The target is a bacterial Pleckstrin homology domain-containing protein from Thermoplasmata.

Target sequence: MGLTKKDLTVDDEGIIIDHSLVSLTLPYSEIEDAVLVDEESFKLGHVVSGEKTDRRYIGKYVNSAFGIYTMYAYADVPKFIVVTYGGGKTLVFNLPTVSATEKTAEKMGAVSE

Starting nanobody, numbered sequentially: QVQLQESGGGLVQAGGSLRLSCAASGRGSGPVVWGWFRQAPGKEREFVTAISNISDSTNYADSVKGRFTISRDNAKNTAYLQMNSLKPEDTAVYYCAGLRGRLSSSLSDYAYWGQGTQVTVSS

In silico complex, binder last:
Amino acid sequence: MGLTKKDLTVDDEGIIIDHSLVSLTLPYSEIEDAVLVDEESFKLGHVVSGEKTDRRYIGKYVNSAFGIYTMYAYADVPKFIVVTYGGGKTLVFNLPTVSATEKTAEKMGAVSE
Amino acid sequence: QVQLQESGGGLVQAGGSLRLSCAASGRGSGPVVWGWFRQAPGKEREFVTAISNISDSTNYADSVKGRFTISRDNAKNTAYLQMNSLKPEDTAVYYCAGLRGRLSSSLSDYAYWGQGTQVTVSS
């Protein structure tokens, strides 16, 4: 028997991120907007806390467009889901592949840019 | 400001079929759960069926099980209701509804509503 913990889940309840650098439980009812973007559509900005490596973008980031925002992404996947929640807070995330990211965005009712 | 718009209603003979569509448009994210409700003259609005975009889980009112099928096309932000073996008692205004949350048969859980489309089943 193998136990594999997924750090990010998108299920019928919402988005759940349970990682040492990012902990967020986000029901769909708290999501104000979701947009699928490519990587050229925004600048990552600076790392406030967490990591920015060739493999992962995880933590609190800041840029001029979003201010301080939560990042949970694979660096080699050039698609992102940008979620506005909780009165103007921003989560940016993706999944391990472009296809999984696109399908998840569609399931969430996200707008494509 | 998400808006839902139904189409596909009309007059059909008993035993016939109709397919209803519901498209979401406007600014903002679309539904996570699509629902269909109906209201016959002199009756309260009642649940027909719902589907989750996430899991494809469905729920059907007993009166339509086996005859109606809900589906959706997430890429088109559209849901469908295939209605087969129609009966005169299926005559109603059919409403598309949406929510962002768990699958539900409760009218009060739905935040987005279409204007309704009339379905009339003649004997």

All structures and binding outcomes described here are predicted by computation, and none has been measured.

Trial 1 changes the starting nanobody from S to N at position 55, R to N at position 100 and G to R at position 101. The variant ranks far worse and has no reliable pose. In the parent, S55 hydrogen-bonds to target D12, R100 lies against target Y28, and G101 grazes both. Lost contacts or crowding by the new arginine could be responsible.

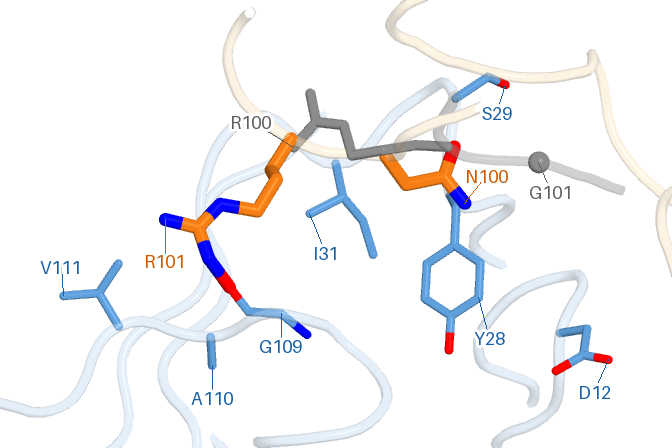
R to N at position 100 and G to R at position 101, with old side chains gray, new ones orange, and target residues including D12 and Y28 blue. Only one of the repeated predictions is pictured each time, with dashes for its possible hydrogen bonds; the text goes by what most predictions agree on, which may be fewer bonds.

Trial 2 substitutes S to D at position 29 and I to P at position 54, giving a far poorer predicted binder that cannot be placed with confidence. The parent's S29 hydrogen-bonds to target D33, which an aspartate would probably repel. Its I54 rests among target D11, D12, Y28 and K107, where proline may fill less space and distort CDR2.

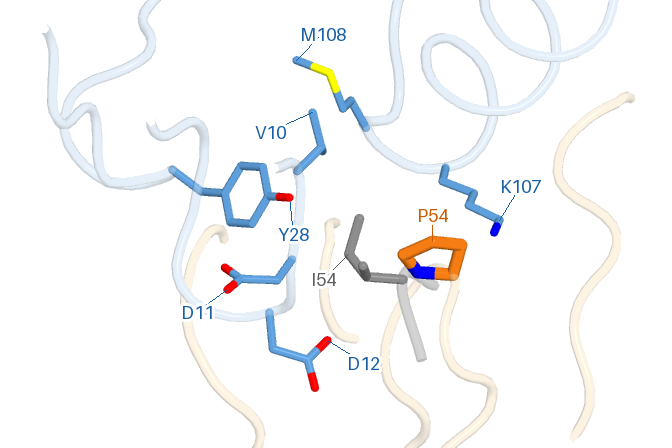
I to P at position 54, overlaid on the parent's pose near target D11, Y28 and K107.

Trial 3 combines V to I at position 32, I to K at position 54 and R to Y at position 100. It ranks far worse, with an uncertain pose. All the replaced residues touch target Y28 in the parent, and V32 also meets target M108. This partly nonpolar patch may tolerate neither added bulk nor a buried lysine.

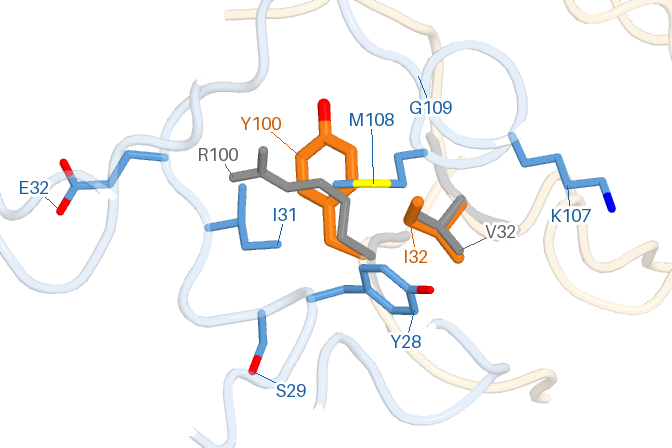
R to Y at position 100 and V to I at position 32, overlaid on the parent's pose near target Y28 and M108.

Trial 4 makes R to K at position 102, S to R at position 106 and L to E at position 107. The ranking is about the same, so the parent stays. Binder K102 keeps the salt bridge to target E13, suggesting that either positive side chain serves. Binder positions 106 and 107 have no lasting target contact before or after.

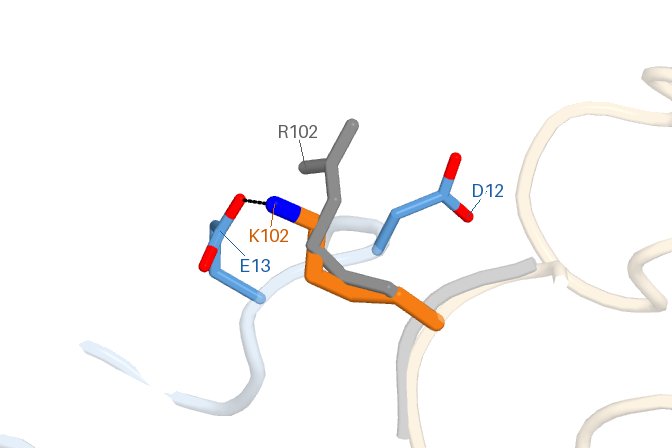
R to K at position 102, beside target D12 and E13.

In trial 5, I to Y at position 54 and S to N at position 55 yield a poorer predicted binder. The tyrosine keeps the isoleucine's neighbours, reaches target V10 and hydrogen-bonds to target Y28. However, binder positions 52 and 55 lose their hydrogen bonds to target D12, and binder R100 loses its backbone bond to target S29. These losses appear to outweigh the new contacts.

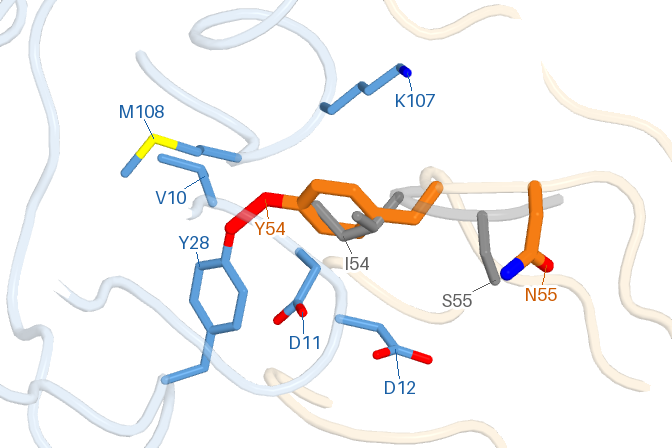
I to Y at position 54 and S to N at position 55, with target V10, D12 and Y28.

Trial 6 alters CDR2 with S to H at position 52, I to K at position 54 and S to Y at position 55. It ranks far worse, and no dependable complex emerges. The parent's serines offer small hydroxyl groups to the carboxylate of target D12, an arrangement that rings probably cannot reproduce. The lysine would also lie near target K107.

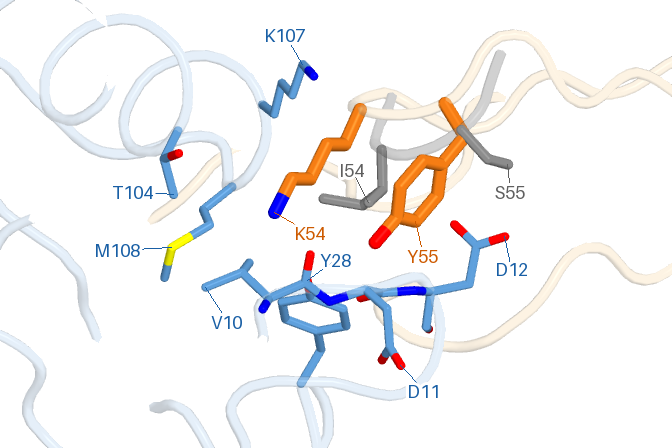
I to K at position 54 and S to Y at position 55, overlaid on the parent's pose near target D12 and K107.

Trial 7 introduces W to T at position 34, R to K at position 102 and L to E at position 107. This variant ranks better and becomes the parent. Binder K102 keeps the salt bridge to target E13, while binder positions 34 and 107 stay off the interface. Binder I54 gains target M108 and leaves D12, and binder N53 loses its hydrogen bond to the target K107 backbone. Comparison with trial 4 points tentatively to an indirect effect of T34, but position 106 also differs, and the contacts offer no clear explanation.

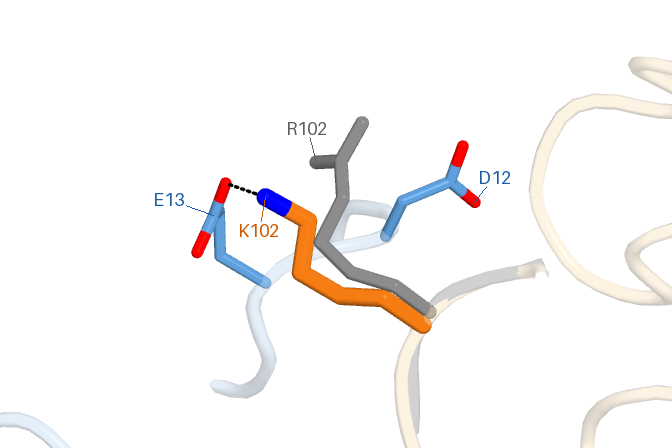
R to K at position 102, with target D12 and E13.

Trial 8 pairs S to E at position 52 with N to L at position 53. The result is a far poorer predicted binder with no trustworthy pose. Glutamate replaces a hydrogen-bond donor to target D12 with a like charge, so repulsion is plausible. Any effect of replacing binder N53, which leans on target K107, cannot be separated out.

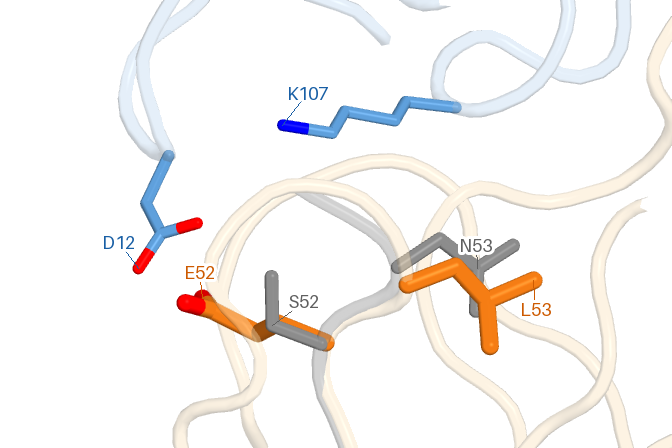
S to E at position 52 and N to L at position 53, overlaid on the parent's pose near target D12 and K107.

Trial 9 changes G to M at position 28 and S to L at position 29. It ranks better, and both substitutions carry forward. Binder L29 trades the serine's hydrogen bonds for packing along target I31, E32, D33 and A34, while binder M28 only brushes the target. Binder R100 gains a hydrogen bond to the target Y28 backbone and loses its bond to target S29, and binder N74 leaves target E106. Leucine's broader cover of the strand is a likely contributor, despite the acidic residues there.

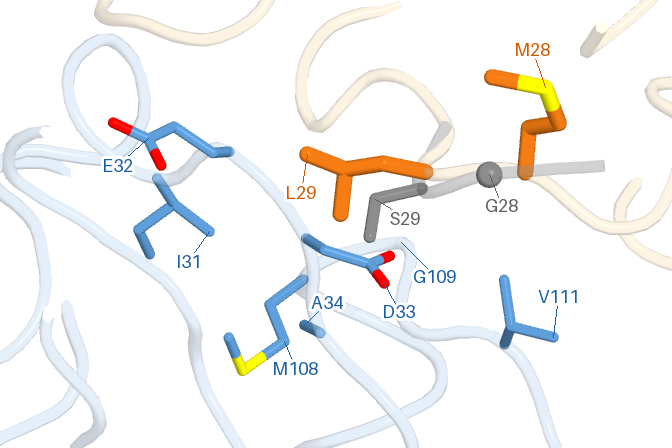
G to M at position 28 and S to L at position 29, with target I31 to A34 and V111.

With M to G at position 28, V to M at position 32 and S to D at position 55, trial 10 ranks worse. Binder M32 still touches target Y28 and M108, and new contacts include a backbone hydrogen bond from binder G28 to target V111. But binder positions 52 and 55 both let go of target D12, possibly through repulsion of the new aspartate. Target Y28 also loses its packing with binder I54 and its hydrogen bond with binder R100.

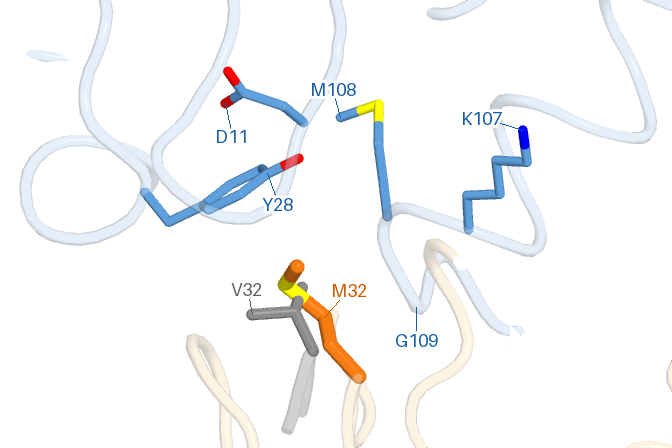
V to M at position 32, near target Y28 and M108.

Trial 11 makes M to E at position 28, V to F at position 32 and R to Y at position 100. This is a far poorer predicted binder, and its placement is unresolved. Phenylalanine may be too large for the valine's place against target Y28 and M108, and tyrosine is unlikely to match the arginine's hydrogen bonds to their backbones.

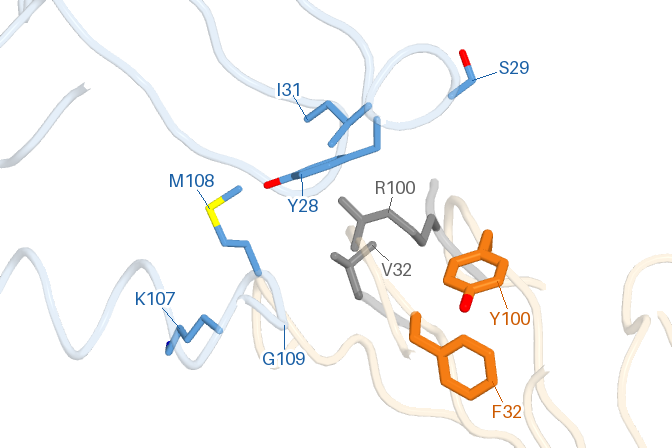
R to Y at position 100 and V to F at position 32, with target Y28 and M108.

Trial 12 brings S to R at position 52, S to G at position 55 and R to M at position 100. It ranks far worse, without a credible pose. The hydroxyls that hold target D12 are gone, and a complementary positive charge apparently does not rescue the combination. Methionine is long and flexible like arginine but lacks its side-chain hydrogen-bond donors.

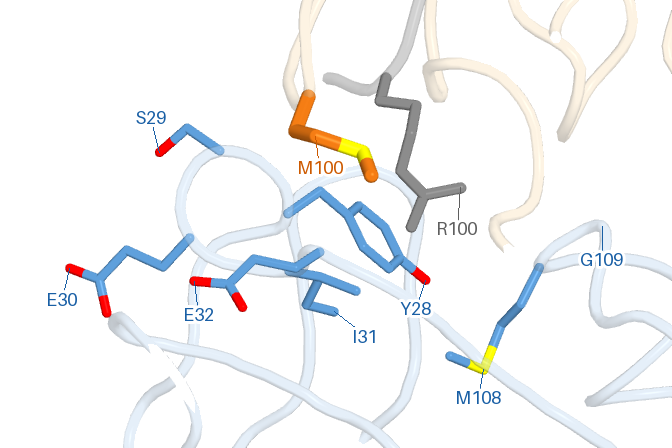
R to M at position 100, near target Y28, S29 and M108.

Trial 13 substitutes L to V at position 29, S to F at position 52 and N to S at position 53, and ranks far worse. The shorter valine touches only D33 of the target strand, plus target G109. Binder F52 lies against target D12 and Y28 but cannot replace the serine's hydrogen bond, and binder R100 stops packing against target Y28. A hydrogen bond from binder S53 to the target K107 backbone seems insufficient compensation.

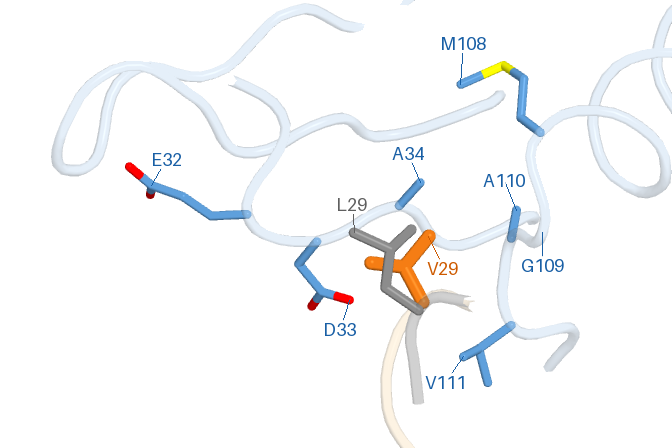
L to V at position 29, with target D33, A34 and G109.

In trial 14, T to W at position 34 and R to M at position 100 give a far poorer predicted binder with no settled pose. Methionine cannot supply the arginine's side-chain hydrogen bonds to the target backbone. Since the starting nanobody docks with W34, losing R100 is the likelier cause, although the reversion may contribute.

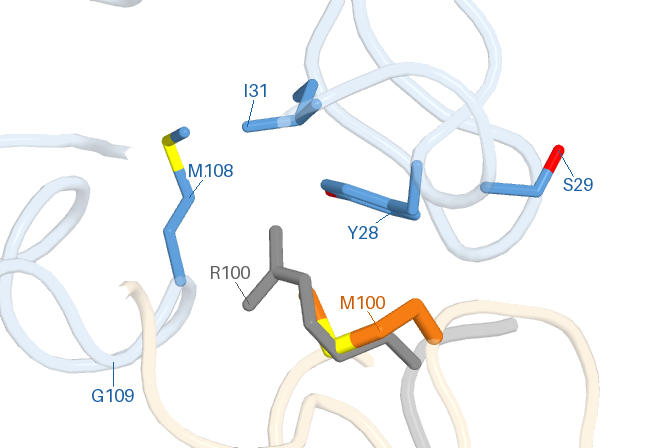
R to M at position 100, beside target Y28 and M108.

Trial 15 combines R to G at position 27, I to L at position 54 and S to P at position 55. The variant ranks far worse and is not reliably placed. The parent's R27 only skims the target's C-terminus, so suspicion falls on CDR2. Proline removes the donor to target D12 and constrains the loop, while leucine may fit differently against target Y28 and K107.

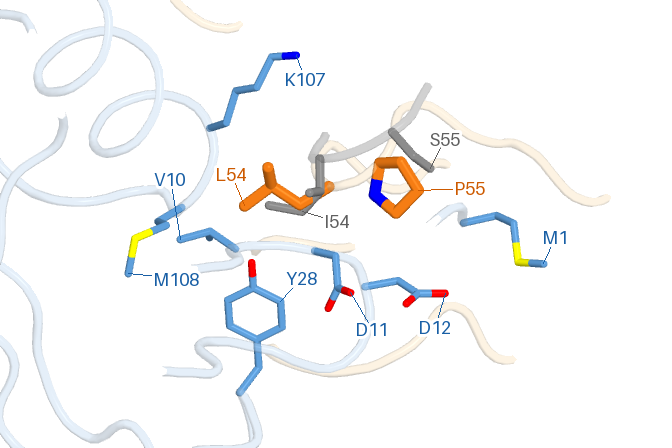
I to L at position 54 and S to P at position 55, with target D12, Y28 and K107.

Trial 16 changes R to P at position 27, S to G at position 52 and R to I at position 100. It ranks far worse, leaving the pose in doubt. Glycine has no hydroxyl for target D12, and isoleucine has no side-chain donor for the backbone of target Y28 and M108. Either loss could matter, as could a stiffer CDR1.

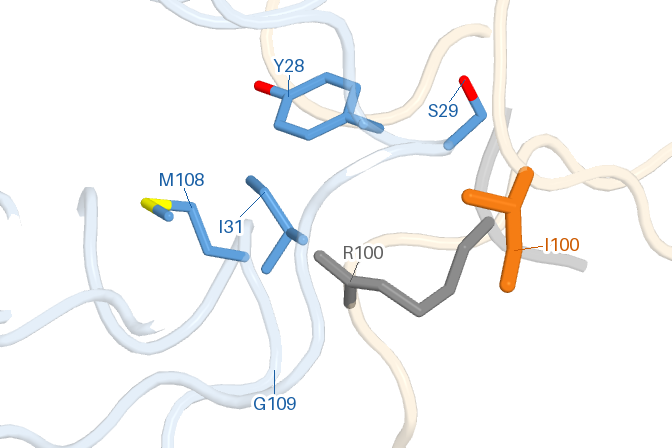
R to I at position 100, near target Y28 and M108.

Trial 17 makes M to G at position 28, L to F at position 99 and L to I at position 103. The result is a better predicted binder and becomes the parent. Binder position 28 grazes target G109 and V111 either way, and neither CDR3 position has a persistent target contact. The contacts do not explain the gain, though better support of the loop is possible.

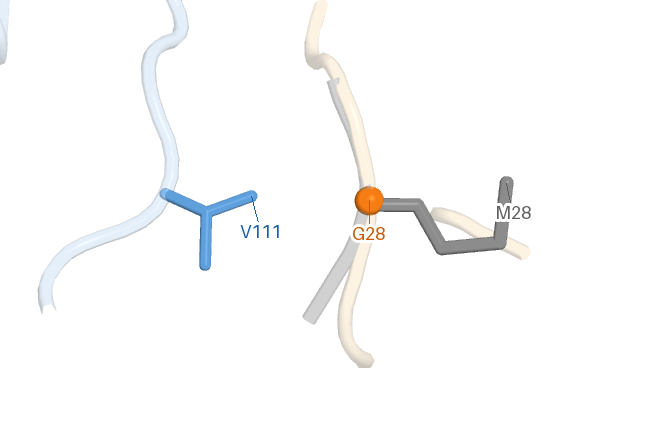
M to G at position 28, beside target V111.

Trial 18 pairs L to H at position 29 with S to R at position 55. It ranks far worse, and no convincing complex forms in the prediction. Polar histidine may cover the target strand less well than leucine, and arginine may be too long for the serine's place beside target D12, despite its favorable charge.

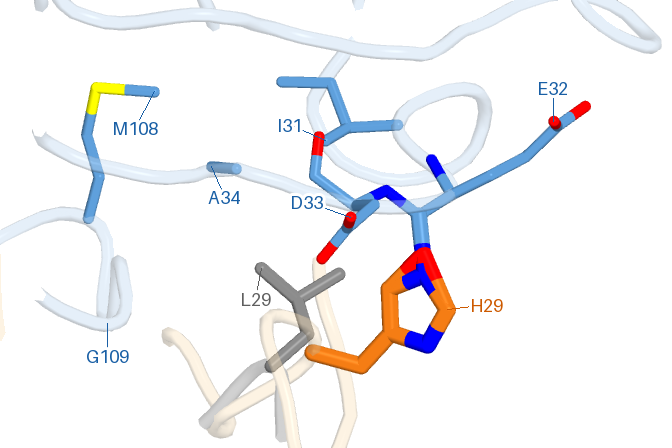
L to H at position 29, with target I31, E32, D33 and A34.

The best design comes from trial 17 and ranks far better than the start, with a confidently predicted interface. It differs from the start in carrying L29, T34, F99, K102, I103 and E107.

Final nanobody: QVQLQESGGGLVQAGGSLRLSCAASGRGLGPVVTGWFRQAPGKEREFVTAISNISDSTNYADSVKGRFTISRDNAKNTAYLQMNSLKPEDTAVYYCAGFRGKISSSESDYAYWGQGTQVTVSS

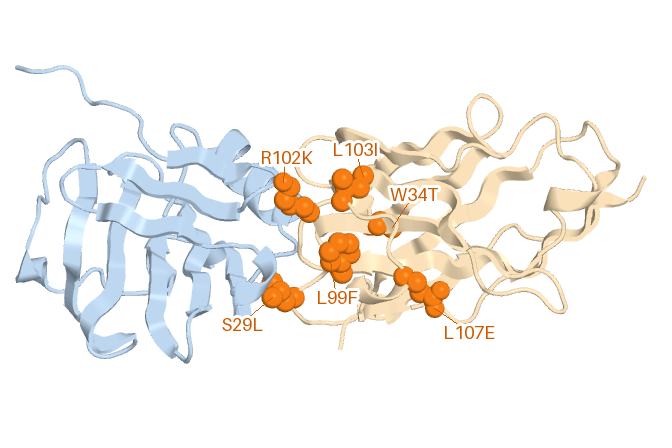
The final complex, with the target pale blue, the binder pale orange, and side chains that differ from the start as orange spheres.

The predictions favor a binder with small hydrogen-bond donors, S52 and S55, at target D12, and compact nonpolar side chains, V32 and I54, against target Y28 and M108. They favor binder R100 for packing against target Y28 and bonding to the nearby backbone, L29 along target I31 to A34, and either K or R at position 102 opposite target E13. Binder G30 adds a backbone hydrogen bond to target G109, and binder N53 rests on target K107.

Variants rank worse when they put acidic or bulky residues beside target D12, drop the serine hydroxyls, introduce proline into CDR2, enlarge V32, or replace I54 or R100. These substitutions always come in combination, so each individual preference is an inference. Overall, the predictions favor keeping this core intact and seeking gains along the target strand and at loop positions outside the interface.